Target, a heavy metal translocating P-type ATPase from Gloeothece (possibly a single domain): MEYDVVHQVPGRVRYRIPQLAHDPELVENLQFLLGREEYVTEVRIKPFASSLVVSYQTESLSAEKVQTQLENLFKIADLVFPKEVQKKP

Starting binder, a 119-residue nanobody: QVKLQESGGGLVQPGESLTLSCAVSVRDFERYVLGWYRQAPGKQREMVASIVTEGDPAYLDSVKGRFTVSRDNTKNTVKLQMNSLKPEDTAIYYCNAFRRPGGPFYDYWGQGTQVTVSS

Predicted structure:
Amino acid sequence: MEYDVVHQVPGRVRYRIPQLAHDPELVENLQFLLGREEYVTEVRIKPFASSLVVSYQTESLSAEKVQTQLENLFKIADLVFPKEVQKKP
Amino acid sequence: QVKLQESGGGLVQPGESLTLSCAVSVRDFERYVLGWYRQAPGKQREMVASIVTEGDPAYLDSVKGRFTVSRDNTKNTVKLQMNSLKPEDTAIYYCNAFRRPGGPFYDYWGQGTQVTVSS
Repeated sequence: MEYDVVHQVPGRVRYRIPQLAHDPELVENLQFLLGREEYVTEVRIKPFASSLVVSYQTESLSAEKVQTQLENLFKIADLVFPKEVQKKP
Repeated sequence: QVKLQESGGGLVQPGESLTLSCAVSVRDFERYVLGWYRQAPGKQREMVASIVTEGDPAYLDSVKGRFTVSRDNTKNTVKLQMNSLKPEDTAIYYCNAFRRPGGPFYDYWGQGTQVTVSS
């Protein structure tokens, strides 16, 4: 998965991720994985702009550590899942 | 009554190996993303390794080449082989299983197993 840091300030980082525009499963996986991280306070994705913005706590983690943690989560979010089977008992 | 039970943690010296195992009591185990996370005292929890049924595993960069994650879909287990252990690998290791069933994600965690690497 390709990504670039477009903008970063204390407590907020914007990534450009071209795959967001074409992979709705990636969007859902990122929302879920980032949302369960205690240091993350807000996640905003604009898929057609290829944009991910993450707001995070500044008290316990440096921007560099947050960036490392987020990039590890991108590896998980890009994993291929088996598609859900059609809803039929 | 979903249970994730980790085992295999312990105290070892640098350079030694450990194998962690996690028994996961879910239906449709093959549909879950399985993973190992770790948390050292005073630090944030971090992903160590993650594995799906089809596709390459993902690893934390600092463990790549030393750790290997594997799964056994017939025994509902996920394992982490940890070779060339270093003091920086000291942490509580947690098993995680999650899936997307077309609605809310299912997300289950074990209680953790301690790994201590000291000289």

The site is mostly helical. It combines hydrophobic side chains (target F32, L33, I76, L79 and F81) with charged ones (target E25, E28, R36 and K75), and the nanobody meets it with all three CDR loops and part of its framework. Numbering is sequential along each chain, not an antibody scheme, and residues belong to the binder unless marked as the target's.

All structures and outcomes here come from comparing computed models, and none is measured. Each trial mutates the template, the best design so far, and is judged against it.

## Trial 1

Q: Should I prioritize A58D/F105N when choosing which binders to make?

A: No; predicted binding falls. In the template, A58 in CDR2 rests against target K75, and F105 in CDR3 against target E28 and F32. The variant cannot be placed reliably. Losing the aromatic ring may cost packing, but the two mutations are not separated.

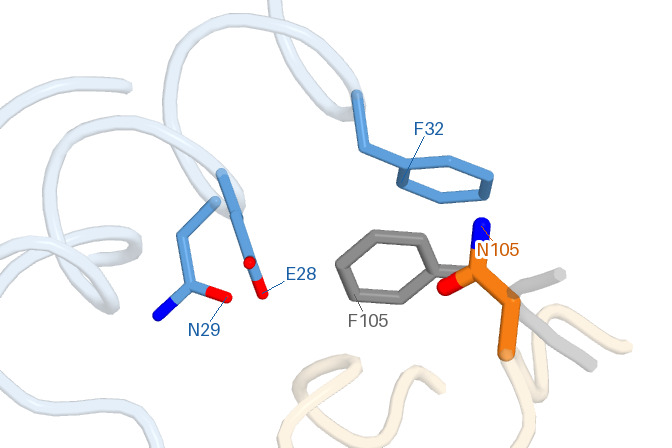
F105N beside target E28, N29 and F32, with the old side chain gray, the new one orange and target residues blue. These views use one predicted model apiece and draw its polar contacts as dashes; the discussion ignores those that don't recur across predictions.

## Trial 2

Q: How does E54K/P101G look for binding?

A: Unremarkable, with predicted binding about the same, so the template stays. E54 in CDR2 grazes target V80, and P101 in CDR3 grazes target E84. Neither replacement holds a contact, while R100 adds packing against target E28. Both mutated positions appear peripheral.

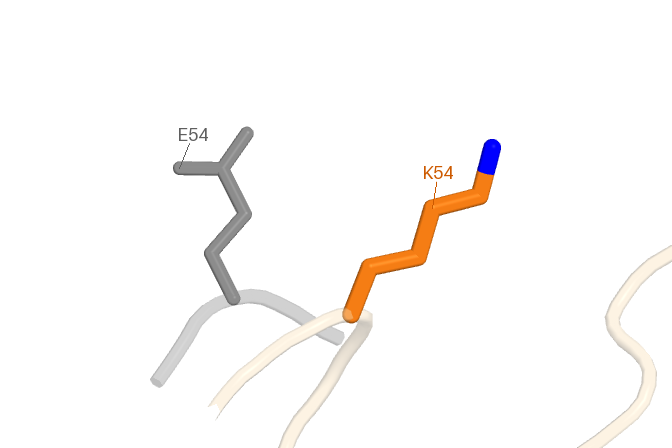
E54K, with the old binder laid onto the new pose and no target residue near enough to draw.

## Trial 3

Q: Would you keep the R31Y/V33D/R100K variant or drop it?

A: Drop it; modelled binding suffers badly. In the template's CDR1, R31 hydrogen-bonds to the backbone of target K83 and V33 touches target F81. R100 in CDR3 also touches that ring and forms salt bridges with target E25 and E28. No dependable pose emerges. Aspartate probably suits the hydrophobic surface poorly, and lysine keeps arginine's charge without its broad hydrogen-bonding group.

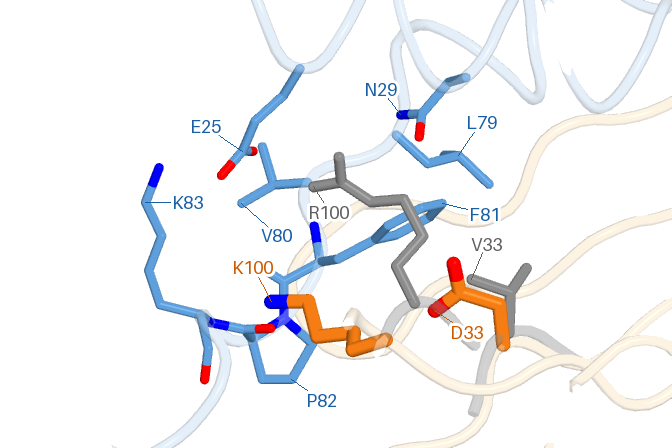
R100K and V33D, laid onto the template's pose, near target E25, N29 and F81.

## Trial 4

Q: What is the expected binding outcome of E30G/G102T/D107Y?

A: Probably greatly diminished binding. E30 in CDR1 and G102 in CDR3 have no lasting contacts, whereas D107 in CDR3 lies against target F32 and pairs with target R36. The variant's placement is uncertain, but tyrosine cannot form that salt bridge, making D107Y the likeliest cause.

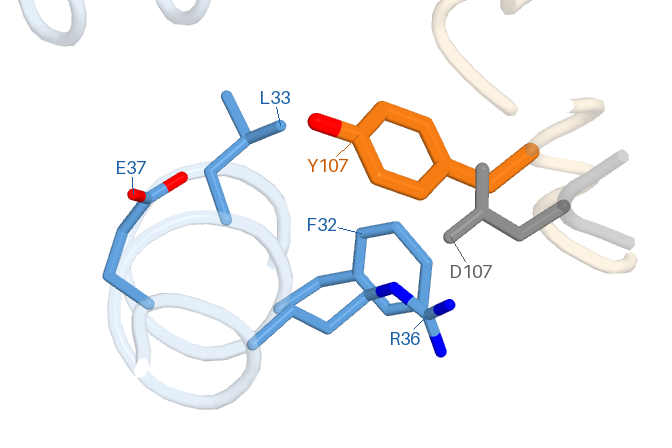
D107Y with target F32, L33, R36 and E37.

## Trial 5

Q: Does V33L/S50Y leave the target bound more firmly than the template does?

A: No, about as firmly in the prediction, and neither mutation is kept. Position 33 trades target F81 for target I76. Y50 in CDR2 retains serine's contact with target I76 and hydrogen-bonds to target R36, while framework Y37 moves its hydrogen bond from target R36 to target E37. The exchanges seem to cancel.

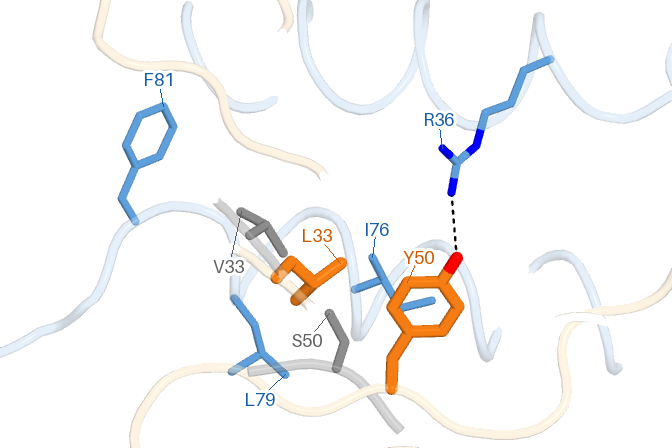
V33L and S50Y with target R36, I76, L79 and F81.

## Trial 6

Q: Does N96T/G102I/F105I deserve priority?

A: No; computed binding falls. In the template's CDR3, N96 hydrogen-bonds to target R36, F105 covers target E28 and F32, and G102 has no regular partner. With no trustworthy pose, one can only infer that threonine reaches the arginine less well, or that isoleucine replaces a flat ring poorly.

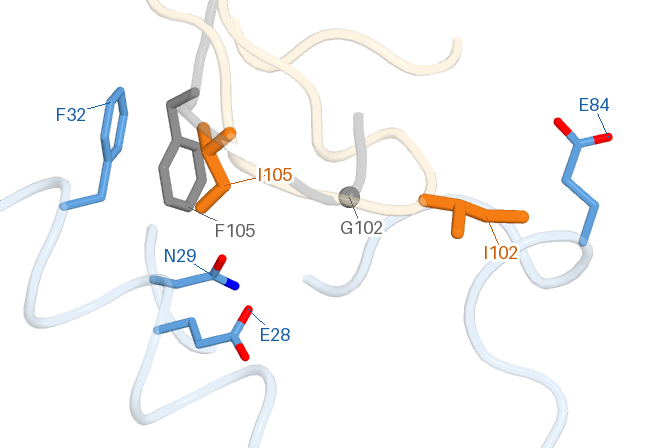
F105I and G102I with target E28, N29, F32 and E84.

## Trial 7

Q: How does A58D/F98E look for binding?

A: Poor; predicted binding deteriorates. A58 touches target K75, and F98 in CDR3 nestles among target F32, L33 and I76. The new contacts are unresolved, but burying glutamate in that hydrophobic patch would plausibly be costly. A58D, shared with trial 1, may also contribute despite the nearby lysine.

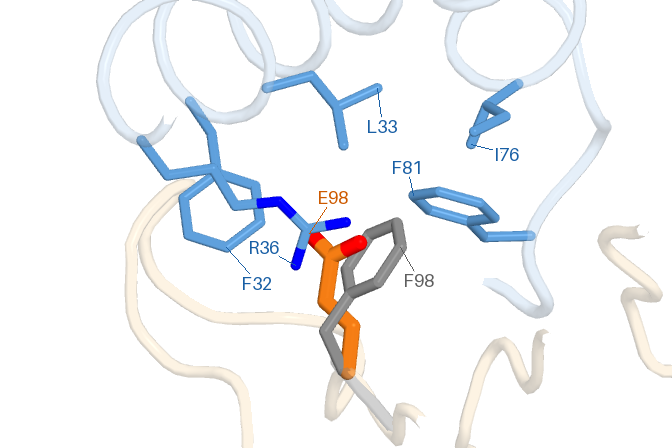
F98E, laid onto the template's pose, among target F32, L33, R36, I76 and F81.

## Trial 8

Q: Would you keep E30Q/N96Y or drop it?

A: Drop it; expected binding suffers severely, and the model finds no convincing pose. E30 has no stable contact to lose, so suspicion falls on N96Y. A bulky ring may not fit where the small amide hydrogen-bonds to target R36.

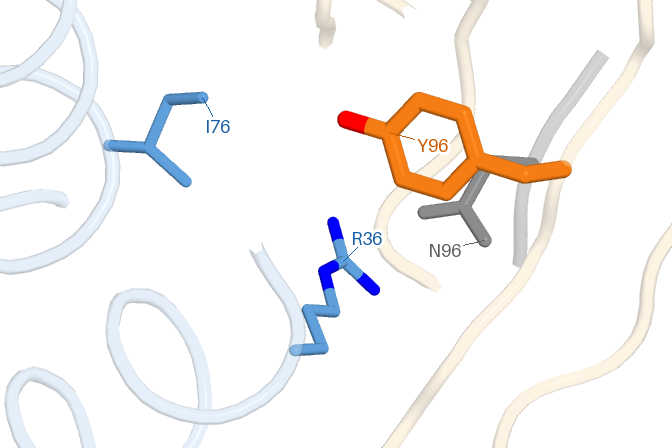
N96Y with target R36 and I76.

## Trial 9

Q: What binding outcome is expected of V33I/A58V/G103K?

A: Probably much improved binding, and this becomes the template. Where V33 touched target F81, I33 meets target I76 and V80. V58 extends alanine's contact with target K75 to target N72 and I76. Position 103 in CDR3 has no persistent contact before or after.

The framework also gains hydrogen bonds: Y37 to target E37, and the backbones of R45 and M47 to target E38 and Q69, respectively. Slightly larger aliphatic groups plausibly fill the space around target I76, though no mutation is tested alone.

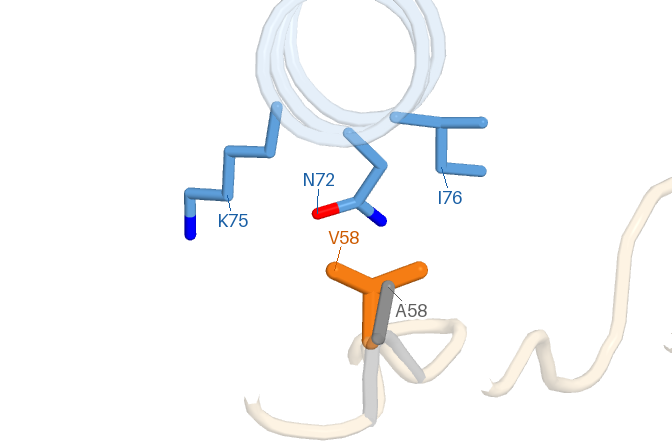
A58V with target N72, K75 and I76, the old binder laid onto the new pose.

## Trial 10

Q: I'm curious: does S50T/F105L hold the target more firmly than the template?

A: No, far less firmly, by prediction. T50 touches target I76 as serine did, but L105 keeps only target F32, giving up target E28 and N29. The binder shifts: I33 leaves target I76 and V80, Y37 loses its bond to target E37, and K64 approaches the like-charged target K75. Either threonine's extra methyl or the missing ring could start this movement.

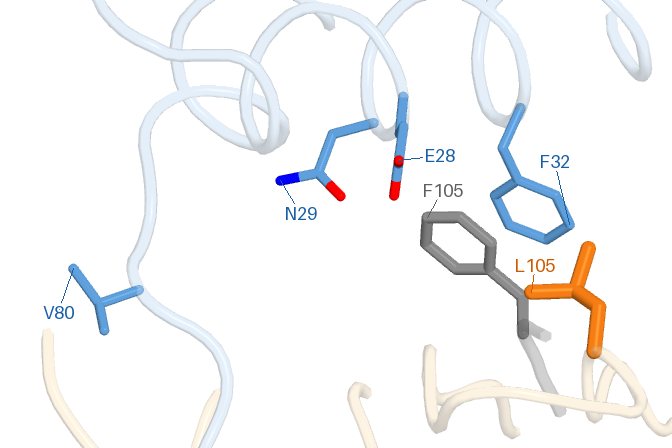
F105L with target E28, N29, F32 and V80.

## Trial 11

Q: Should I prioritize making I33K/F105D?

A: No; predicted binding falls steeply, with no reliable placement. I33 sits against target I76 and V80, where lysine would bring charge onto a nonpolar surface. F105 spans target E28, N29 and F32, where aspartate would offer less packing and might repel the glutamate.

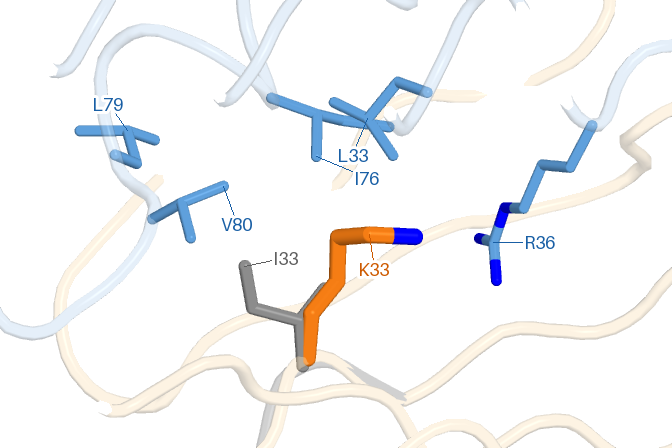
I33K, laid onto the template's pose, near target I76, L79 and V80.

## Trial 12

Q: How does R31H/P57S look for binding?

A: Promising: modelled binding improves, and this is the new template. R31 only brushes target F81, V85 and Q86, and H31 has no steady partner. Neither does proline or serine at 57 in CDR2. New packing appears elsewhere: Y37 on target E37, R45 on target E38 and D56 on target L79. The benefit may be indirect, perhaps because removing proline lets CDR2 settle.

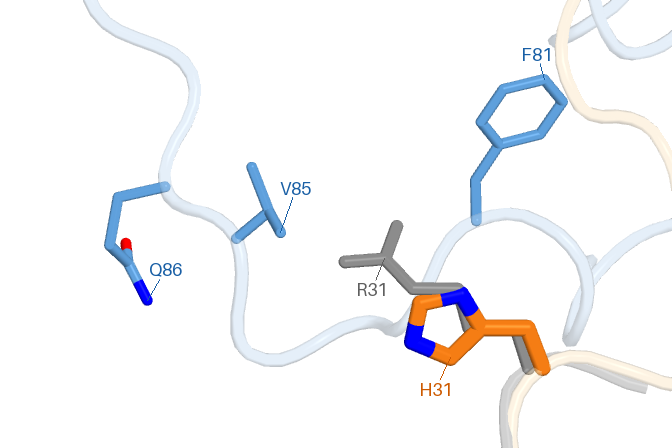
R31H with target F81, V85 and Q86.

## Trial 13

Q: Is Y59S/N96Y one to keep or to drop?

A: Drop it; computed binding suffers greatly. Position 59 in CDR2 keeps its backbone hydrogen bond to target N72, but Y96 merely skims target R36, losing asparagine's hydrogen bond. F98 also leaves that arginine, L60 leaves target Q69, and R100 releases the backbone of target E25. New packing of R100 on target F81 and P101 on target N29 does not compensate. As in trial 8, N96Y is the main suspect.

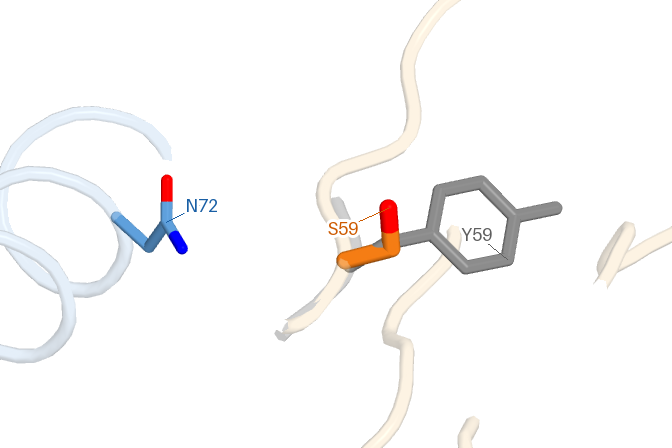
Y59S with target N72.

## Trial 14

Q: What is the expected outcome of N96Y/D107Q?

A: Probably far weaker binding, and no clear pose forms. Both original residues engage target R36, N96 by a hydrogen bond and D107 by a salt bridge, and D107 also touches target F32. Adding bulk while removing the negative charge likely dismantles the arginine's polar surroundings.

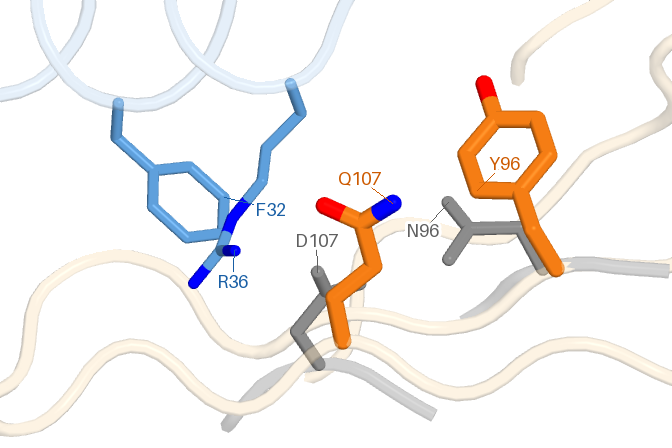
D107Q and N96Y with target F32 and R36.

## Trial 15

Q: Is the target bound more firmly with D56V/P101S than with the template?

A: Yes, more firmly in the prediction, so the variant becomes the template. D56 in CDR2 rests on target L79, which V56 only grazes, and neither residue at 101 holds a contact. The contacts do not explain this gain.

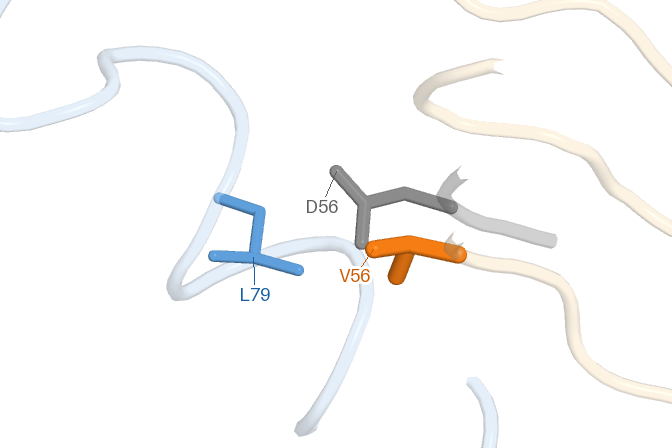
D56V with target L79.

## Trial 16

Q: Should V58M/G102T/F105L be a priority?

A: No; predicted binding falls. M58 keeps target N72 and I76 but loses target K75. L105 trades target E28 for target V80, and T102 newly brushes target F81. S101 gains a backbone hydrogen bond with target V80 and K103 a salt bridge with target E25, yet F98 leaves target I76 and R100 loses contacts with target E25 and E28. The rearranged CDR3 may give up more than it gains.

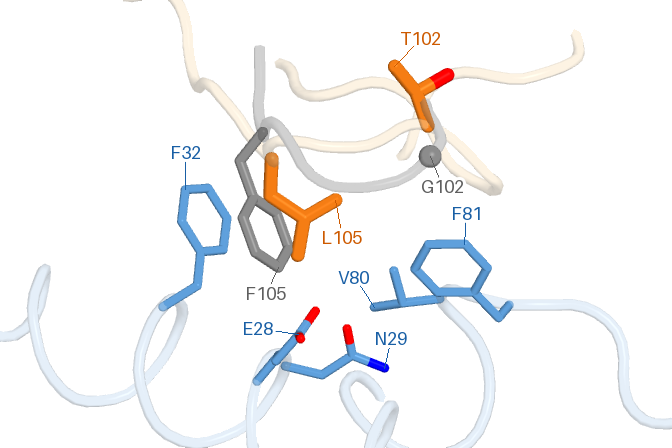
F105L and G102T with target E28, N29, F32, V80 and F81.

## The design and its target

The overall best is the variant from trial 15: QVKLQESGGGLVQPGESLTLSCAVSVRDFEHYILGWYRQAPGKQREMVASIVTEGVSVYLDSVKGRFTVSRDNTKNTVKLQMNSLKPEDTAIYYCNAFRRSGKPFYDYWGQGTQVTVSS

It carries R31H/V33I/D56V/P57S/A58V/P101S/G103K and is predicted to bind far better than the starting nanobody.

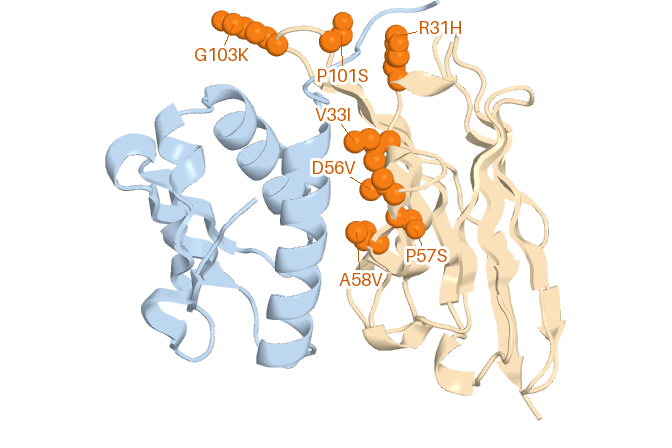
The final complex, target pale blue and binder pale orange, with side chains that differ from the start as orange spheres.

The predictions favor hydrophobic cover for the target's helices. I33 and V58, introduced together in the largest gain, flank target I76, and V52 meets target L79. F98 covers target F32, L33, I76 and V80, while F105 lies across target E28, N29 and F32.

They also favor specific polar partners. Target R36 takes a small amide at 96 and a carboxylate at 107, supported by Y37 and W109. R100 pairs with target E28, and E46 with target K65. Q44 and the backbones of R45, M47 and Y59 supply further hydrogen bonds. Positions 31, 54, 56, 57, 101 and 103 appear more open to change.

Because mutations always come in groups here, the cautions are inferences. The predictions favor avoiding charge at 33, 58, 98 and 105, tyrosine at 96, loss of the acid at 107, and replacement of the ring at 105, even by leucine or isoleucine.